# Supplementary Note: Residue-level determinants of predicted antibody binding to a DUF5131 family protein

The target is a DUF5131 family protein from Helicobacter trogontum; the chain shown may be one domain of it. The binder is an antibody Fv with a heavy chain (HC) and a light chain (LC), each numbered sequentially from its first residue.

Target sequence: MFNEIPTNVWLGTTIESHRVKDRIELIRDLKANVKWLSCEPLISDLGELDLSGIDWIVAGGESGARARPMQKEWVLKIKKQCKEQNVAFFFKQWGAYGEDGIKRSKKENSAKLDGEIYQEYPQKIHAFILGKLKSRYLNE

Starting binder, HC then LC: VH: EVQLVESGGGLVQPGGSLRLSCAASGYTFTSYYMHWVRQAPGKGLEWVGYNRPYDGSTNYNEKFKGRFTISSDKSKNTAYLQMNSLRAEDTAVYYCSRDRSAKGFDYWGQGTLVTVSS VL: DIQMTQSPSSLSASVGDRVTITCRASQAIDDDLAWYQQKPGKAPKLLIYSADNLQTGVPSRFSGSGSGTDFTLTISSLQPEDFATYYCQEDWEDPTTFGQGTKVEIK

A model of the two together, with the target as the first chain:
């Protein structure tokens, strides 16, 4: 569903955490329905971010043979900044390495951050998806 | 358009050496791992190893350690497979292929044939 | 190291048939499993990644399923261009390994 919405500028996964700041600046003033940052995989501390112009951040850990563990502190720092700057925060999953740093299936490692699920959508995307579903099921 | 083009294959005698190149274009070279995979005539696919252009890290199928070296030159968007002490069983088509975050090897070169024969 | 065993090694089928190919890993690999198609003289082509995600540009008659150790590639209605050899690949840990291949031939 989300990959089919032509409303975002994708800021891809970063291999180098500080490149995210440059990419945010490039897209901040572009016209799009939803501007979002994909921090998947999150492989470093992104530091302090100016999220003005950003509607949504998706964060998740790396999968596969070459996966690098995601540190909880990196995720919590992003979550805090999203709350402070009114950006929707979506924690997708821990990936191959769980909250405790142990390699397991993605399902076993879950998407729980301190026991809770944080999978918010920006108001724009939520309304679009809801309208699409209502049109499909309520109109006939 | 993503393209990977192998070159450097050919006929070599046992004990010889050969360096293969994989020229990459159409994407950010340092954002992906570059793998080498070989296929002997009539046989399946066998992973040789990878180089990570971003930081130069490598890993190898244990079968090839000590004889094969995988590297890259990010200024030329090119990966290399140096093969030494070649044996007849190294006769194969050698492919390069890219990977990011274990979402499959989505682009492959056309392959380059290495024949090791007296 | 993880061993990947494909079944069957070869099969004969007619255009329009439903074809199922299986792949078993020697240990759990989550869903870090990819499927490739290869025609003679050509490089492999990615069909499915992460067990059940269809790669862009691949026809919807291809689908994948499974997790853990047992995985399936299904071609819902075989087409003339689908006669090829198919490989699974685990990418849960290095060394990444391929199955031995399944050759799909015209009956």

The site is formed mostly by loops. It combines basic target residues (Arg66, Arg68, Lys103, Arg104 and the helical Lys106) with acidic ones (Glu16 and Glu62) and a small, fairly flat stretch (Pro41, Ser63, Gly64, Ala65 and Ser105). In the starting model, HC Tyr33 and Tyr50 lie against target Arg66, while HC Asp99 and LC Asp91 and Asp94 form salt bridges with it. LC Asp30, Asp31 and Asp32 pair with target Lys106. LC Trp92 covers target Lys103 and Arg104.

All structures and outcomes here are computed, not measured in the laboratory. Each trial is compared with the baseline, the best design so far.

## 1. HC R100Y

This trial replaces a CDR-H3 arginine with tyrosine. It comes out level with the baseline in the prediction, so the baseline stays. Arg100 only grazes target Trp10 and Thr13; Tyr100 makes equally light contact with target Glu16, Pro41 and Glu62. Nearby, HC Tyr54 gains contact with target Arg19 but loses its hydrogen bond to target Glu16. One weak set of contacts seems to stand in for another.

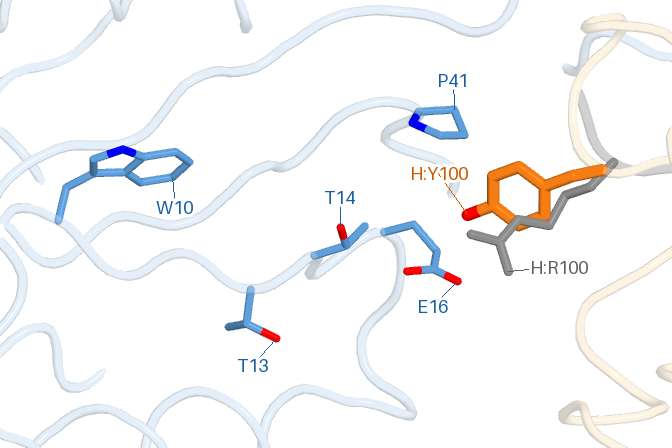
Close-up of HC R100Y, with the old side chain gray, the new one orange, and target Trp10, Thr13, Thr14, Glu16 and Pro41 in blue. In every panel, a dashed line is a polar contact in that particular model; the description keeps to bonds found in a majority of the models.

## 2. HC S31H, HC S101R and LC D30N

Three replacements fall in CDR-H1, CDR-H3 and CDR-L1. Together they come out far behind in the prediction, and the baseline stays. The variant has no reliable modelled pose, so only the lost contacts can be read. LC Asp30 touches target Ser105, hydrogen-bonds to the backbone of target Lys106 and forms a salt bridge with that lysine. Asparagine has no negative charge for the salt bridge, a likely part of the loss, though the three effects cannot be separated.

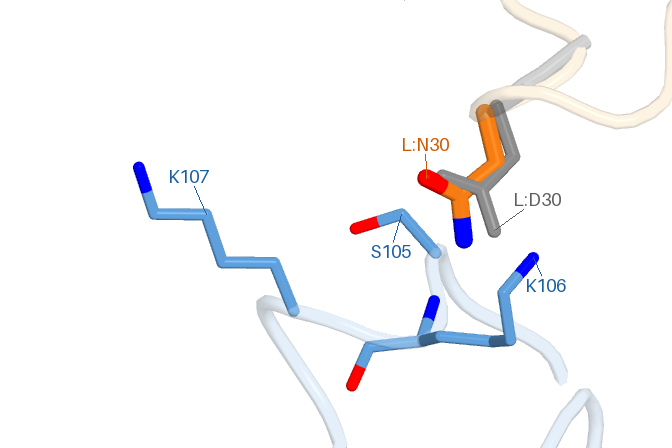
Close-up of LC D30N laid onto the earlier design's pose, with target Ser105, Lys106 and Lys107.

## 3. HC H35W

Here a CDR-H1 histidine becomes tryptophan. The variant comes out far behind the baseline in the prediction and is not kept. His35 has only slight contact with target Arg66, whereas Trp35 lies firmly against it. That gain comes with the loss of the hydrogen bond from HC Tyr54 to target Glu16, while HC Ala102 moves against target Ser63. Tryptophan is much larger than histidine, and its bulk probably disturbs the surrounding fit.

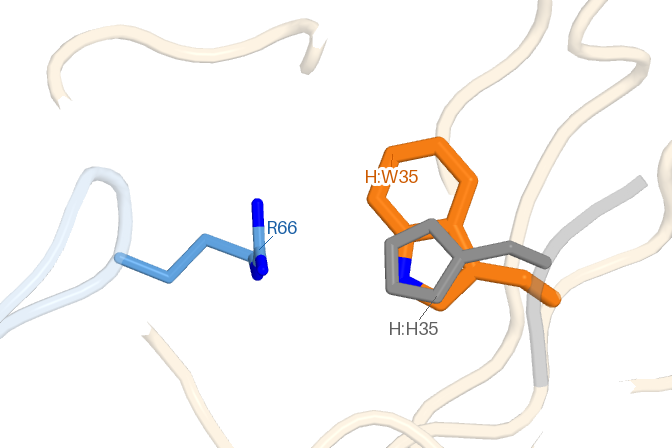
Close-up of HC H35W, with target Arg66.

## 4. HC Y54M, LC D30H and LC D91V

This set alters CDR-H2, CDR-L1 and CDR-L3. In the prediction it comes out far behind, leaving the baseline unchanged. No dependable pose is available. In the baseline, HC Tyr54 contacts target Ile15 and Glu16, LC Asp30 pairs with target Lys106, and LC Asp91 pairs with target Arg66. The LC replacements remove two acids facing basic residues, which plausibly hurts, but no single edit can be blamed.

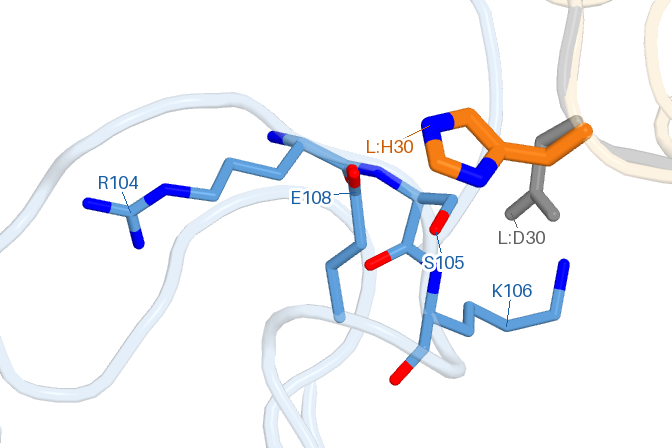
Close-up of LC D30H laid onto the earlier design's pose, with target Arg104, Ser105, Lys106 and Glu108.

## 5. LC D31G

A single CDR-L1 aspartate is replaced by glycine. It comes out behind in the prediction, and the baseline stays. Asp31 forms a salt bridge with target Lys106; Gly31, with no side chain to offer, leaves only a faint contact. The hydrogen bond between HC Tyr54 and target Glu16 also disappears. Losing the negative charge opposite a lysine is the likeliest reason.

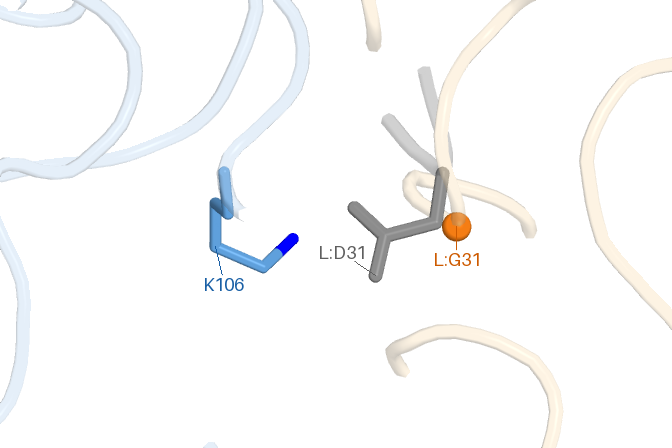
Close-up of LC D31G, with target Lys106.

## 6. HC R100K

CDR-H3 position 100 now changes from arginine to lysine. The variant comes out level with the baseline in the prediction, and nothing is carried forward. Arg100 makes only light contact with target Trp10 and Thr13, while Lys100 forms a salt bridge with target Glu16. The contacts do not explain why this apparent gain brings no predicted advantage.

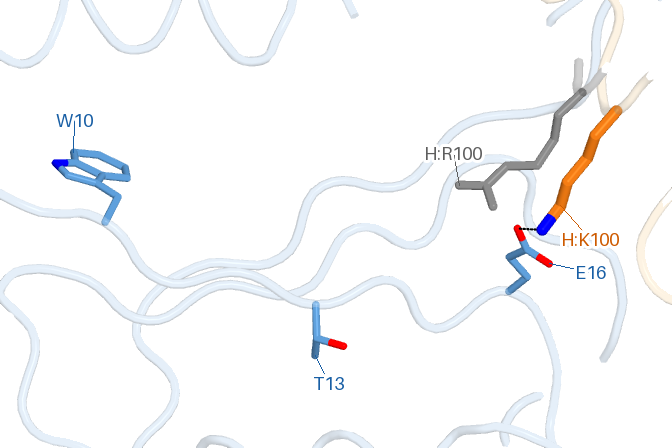
Close-up of HC R100K, with target Trp10, Thr13 and Glu16.

## 7. HC Y50L, HC D99H and LC D91E

These replacements, in CDR-H2, CDR-H3 and CDR-L3, all concern residues that contact target Arg66. The trio comes out far behind in the prediction, so the baseline stays. Its pose is not reliable. In the baseline, Tyr50 lies against Arg66, and both aspartates form salt bridges with it. Leucine removes an aromatic ring and histidine removes an acid, whereas glutamate keeps the charge on a longer side chain. The group result cannot say which change matters most.

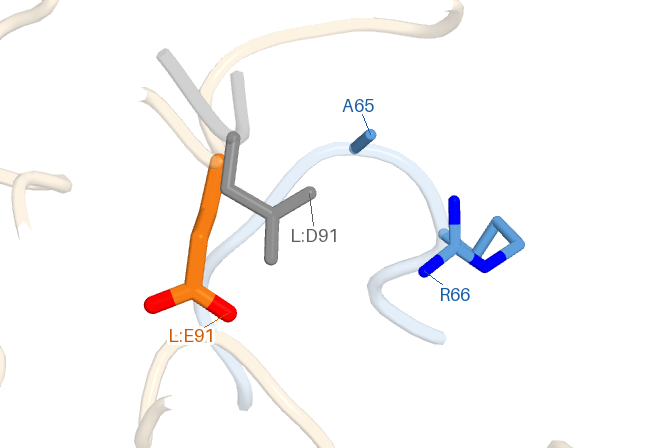
Close-up of LC D91E, with target Ala65 and Arg66.

## 8. HC S31D, HC Y33L and LC D94G

Two CDR-H1 replacements join one in CDR-L3. The combination comes out behind the baseline in the prediction and is set aside. Asp31 gains a salt bridge with target Arg19, and Leu33 still rests against target Arg66 as Tyr33 does. Gly94 loses the aspartate's salt bridge with Arg66, keeping only a hydrogen bond from its own backbone. The binder also shifts: HC Arg52 and Tyr54 find new contacts, but LC Asp30 loses its polar contacts with target Lys106, and LC Asp91 its backbone pairing with target Ala65. These losses may outweigh the new salt bridge.

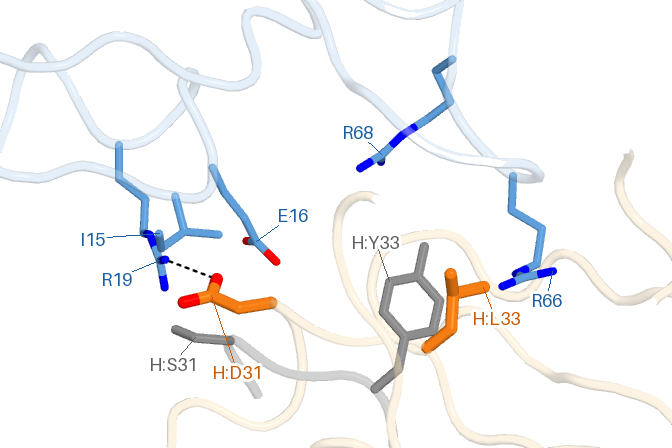
Close-up of HC S31D and Y33L, with target Ile15, Glu16, Arg19, Arg66 and Arg68.

## 9. HC S31K, HC Y50R and HC Y54V

One CDR-H1 and two CDR-H2 residues change. Together they come out far behind in the prediction; the baseline stays. Lys31 sits near target Arg23, and Arg50 lies against target Arg66, so both place positive charge beside positive charge. Val54 loses the tyrosine's contacts with target Ile15 and Glu16. HC Arg100 gains a salt bridge with Glu16, but LC Asp94 loses its own with Arg66. Charge repulsion is a reasonable partial explanation.

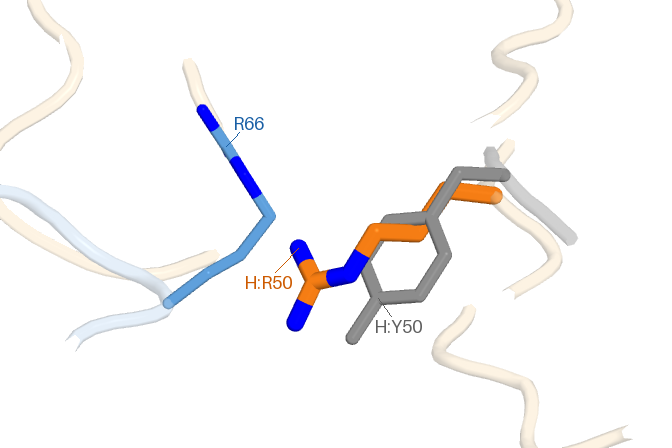
Close-up of HC Y50R, with target Arg66.

## 10. HC Y54W, HC D99Y and LC D91Y

Aromatic residues enter CDR-H2, CDR-H3 and CDR-L3. The set comes out far behind in the prediction, and the baseline is retained. There is no trustworthy pose to show where the new rings settle. Two of the replacements remove acids that form salt bridges with target Arg66, a probable cost that added aromatic surface does not repay. The share due to Trp54 remains unknown.

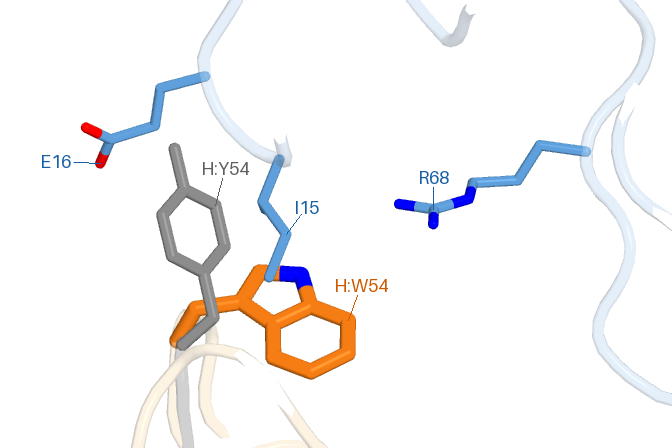
Close-up of HC Y54W laid onto the earlier design's pose, with target Ile15, Glu16 and Arg68.

## 11. HC H35R

CDR-H1 position 35 is changed again, this time from histidine to arginine. It comes out far behind the baseline in the prediction and is not adopted. His35 lightly touches target Arg66, and the variant's own pose is unreliable. Arginine is larger than histidine and brings a positive charge towards another arginine, so crowding, repulsion or both may be at work.

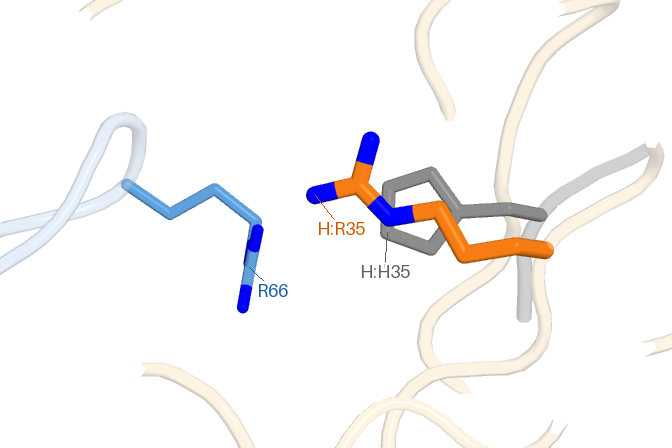
Close-up of HC H35R, with target Arg66.

## 12. HC Y54D, HC R100Y and HC A102S

One CDR-H2 and two CDR-H3 residues are replaced. The combination comes out ahead in the prediction, and all three replacements enter the baseline. Asp54 gives up the tyrosine's contacts with target Ile15 and Glu16, while Tyr100 only brushes target Pro41 and Glu62. Ser102 does more than Ala102: it sits against target Gly64 and hydrogen-bonds to the backbone of target Ala65 and to target Arg66. HC Ser101 also gains a hydrogen bond to target Glu62. The small hydroxyl at 102 is a plausible contributor, but A102S is not tested alone. R100Y by itself comes out level in trial 1.

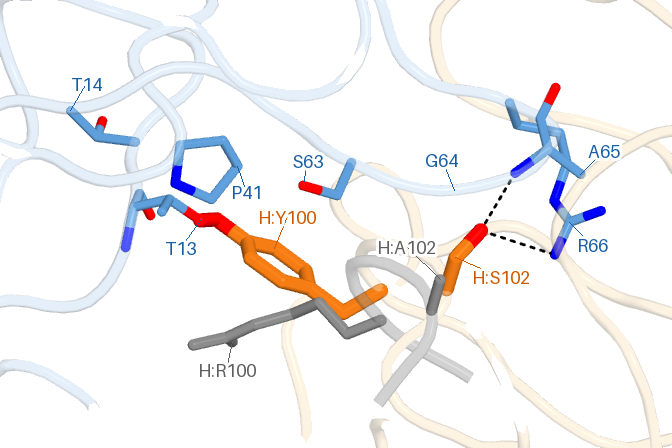
Close-up of HC A102S and R100Y, with target Thr13, Thr14, Pro41, Ser63, Gly64, Ala65 and Arg66.

## 13. HC D99M, HC Y100R and LC D31S

Two CDR-H3 replacements accompany one in CDR-L1. This trio comes out behind the updated baseline in the prediction, which therefore stays. Met99 keeps only a faint contact where Asp99 has a salt bridge with target Arg66. Arg100 gains a salt bridge with target Glu16, and Ser31 exchanges its predecessor's salt bridge with target Lys106 for a hydrogen bond. HC Ser102 loses its listed contacts with Gly64, Ala65 and Arg66. The loss of two acids facing basic residues probably contributes.

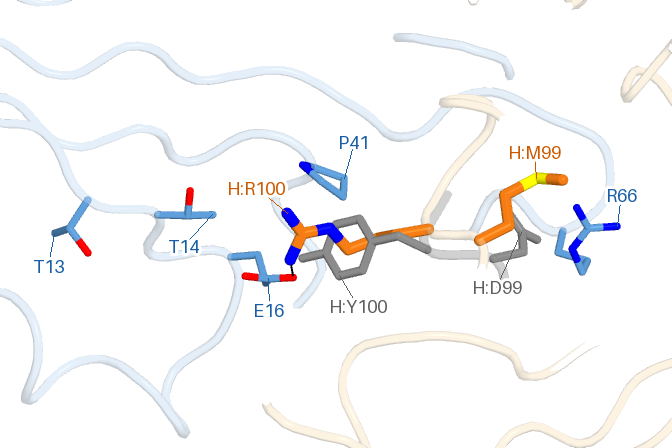
Close-up of HC Y100R and D99M, with target Thr13, Thr14, Glu16, Pro41 and Arg66.

## 14. HC R52Y

A CDR-H2 arginine becomes tyrosine, with nothing else changed. The variant comes out ahead in the prediction, and R52Y joins the three earlier replacements in the baseline. Arg52 lies close to target Arg68, placing two positive charges together. Tyr52 is neutral and hydrogen-bonds to Arg68. Relief of repulsion plus a new polar contact is the likely reason, and here the gain belongs to a single edit.

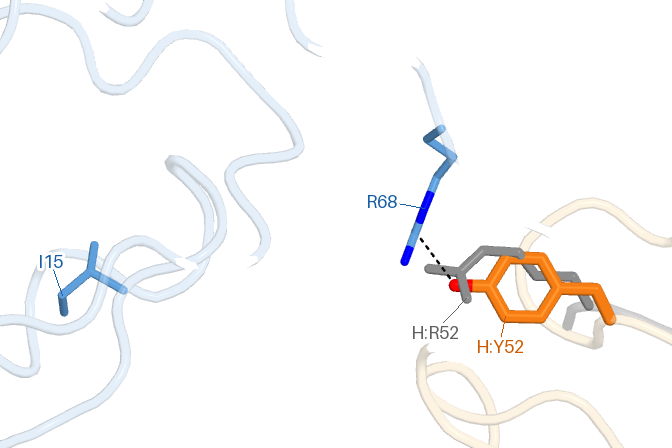
Close-up of HC R52Y, with target Ile15 and Arg68.

## 15. HC S102T, LC D30Y and LC D31N

The changes affect CDR-H3 and two neighboring CDR-L1 positions. They come out far behind in the prediction, and the baseline stays. The variant lacks a reliable pose. Threonine retains a hydroxyl but is bulkier than serine, while tyrosine and asparagine both remove negative charge facing target Lys106. The lost acids are a likely part of the problem; the effect of S102T is unresolved.

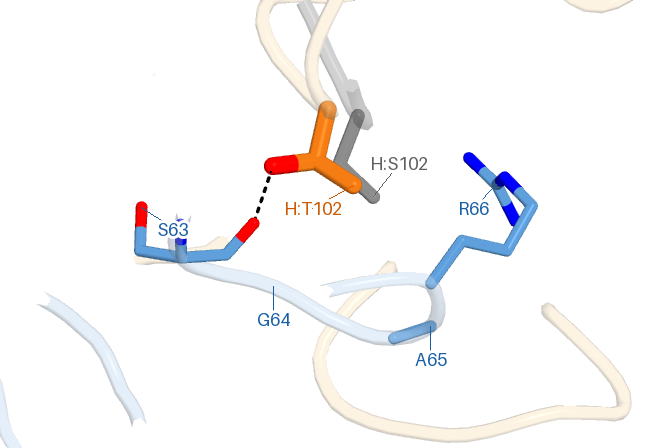
Close-up of HC S102T, with target Ser63, Gly64, Ala65 and Arg66.

## 16. HC Y52L, HC Y100F and LC D91S

This trial changes CDR-H2, CDR-H3 and CDR-L3. It comes out far behind the baseline in the prediction and is not kept. Leu52 loses the hydrogen bond to target Arg68. Phe100 still lies against target Glu16 and Pro41 but cannot make Tyr100's hydrogen bond to Glu16. Ser91 keeps the backbone pairing with target Ala65 but loses the salt bridge with target Arg66. HC Ser102 also loses its contacts. Fewer polar interactions probably explain part of the drop.

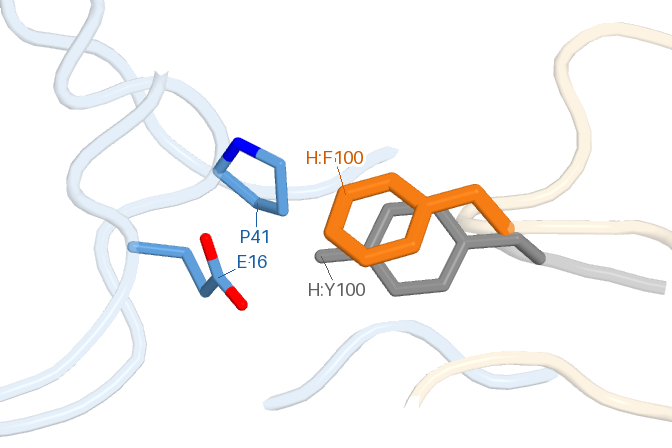
Close-up of HC Y100F, with target Glu16 and Pro41.

## The best design

The overall best is the baseline from trial 14, carrying HC R52Y, Y54D, R100Y and A102S. It comes out far ahead of the starting design in the prediction.

Best binder, HC then LC: VH: EVQLVESGGGLVQPGGSLRLSCAASGYTFTSYYMHWVRQAPGKGLEWVGYNYPDDGSTNYNEKFKGRFTISSDKSKNTAYLQMNSLRAEDTAVYYCSRDYSSKGFDYWGQGTLVTVSS VL: DIQMTQSPSSLSASVGDRVTITCRASQAIDDDLAWYQQKPGKAPKLLIYSADNLQTGVPSRFSGSGSGTDFTLTISSLQPEDFATYYCQEDWEDPTTFGQGTKVEIK

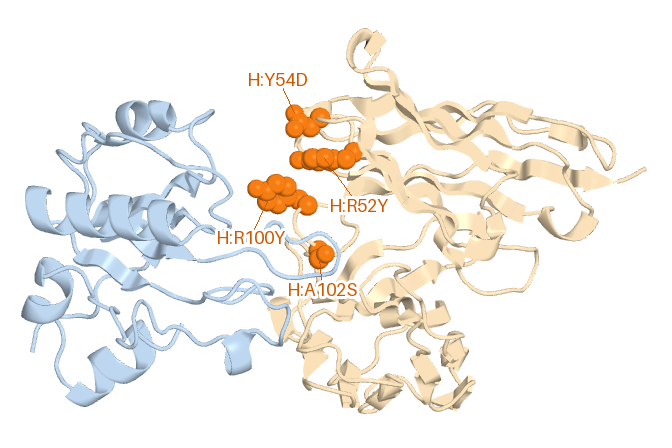
The whole final complex, with the target pale blue, the binder pale orange, and the side chains that differ from the start as orange spheres.

## What this target wants from a binder

The predictions favor acidic side chains facing the target's basic patch. LC Asp31 has the clearest support, since its replacement by glycine alone comes out behind. LC Asp30, Asp91 and Asp94 and HC Asp99 fit the same pattern, but their replacements are tested only in groups.

Around target Arg66, the predictions favor keeping HC His35: tryptophan and arginine each come out far behind alone. Tyr33 and Tyr50 also appear worth keeping, with less certainty. At HC 52, neutral, polar tyrosine is favored over arginine near target Arg68. Serine at HC 102 suits the tight surface at target Gly64 and Ala65, although its benefit is not isolated.

HC 100 is more tolerant: arginine, lysine and tyrosine come out level in the starting background. HC 54 does not need tyrosine's contacts, since aspartate appears in a set that comes out ahead. The main things to avoid are removing acids opposite target Arg66 and Lys106, adding positive charge near the target's arginines, and putting bulk at HC 35.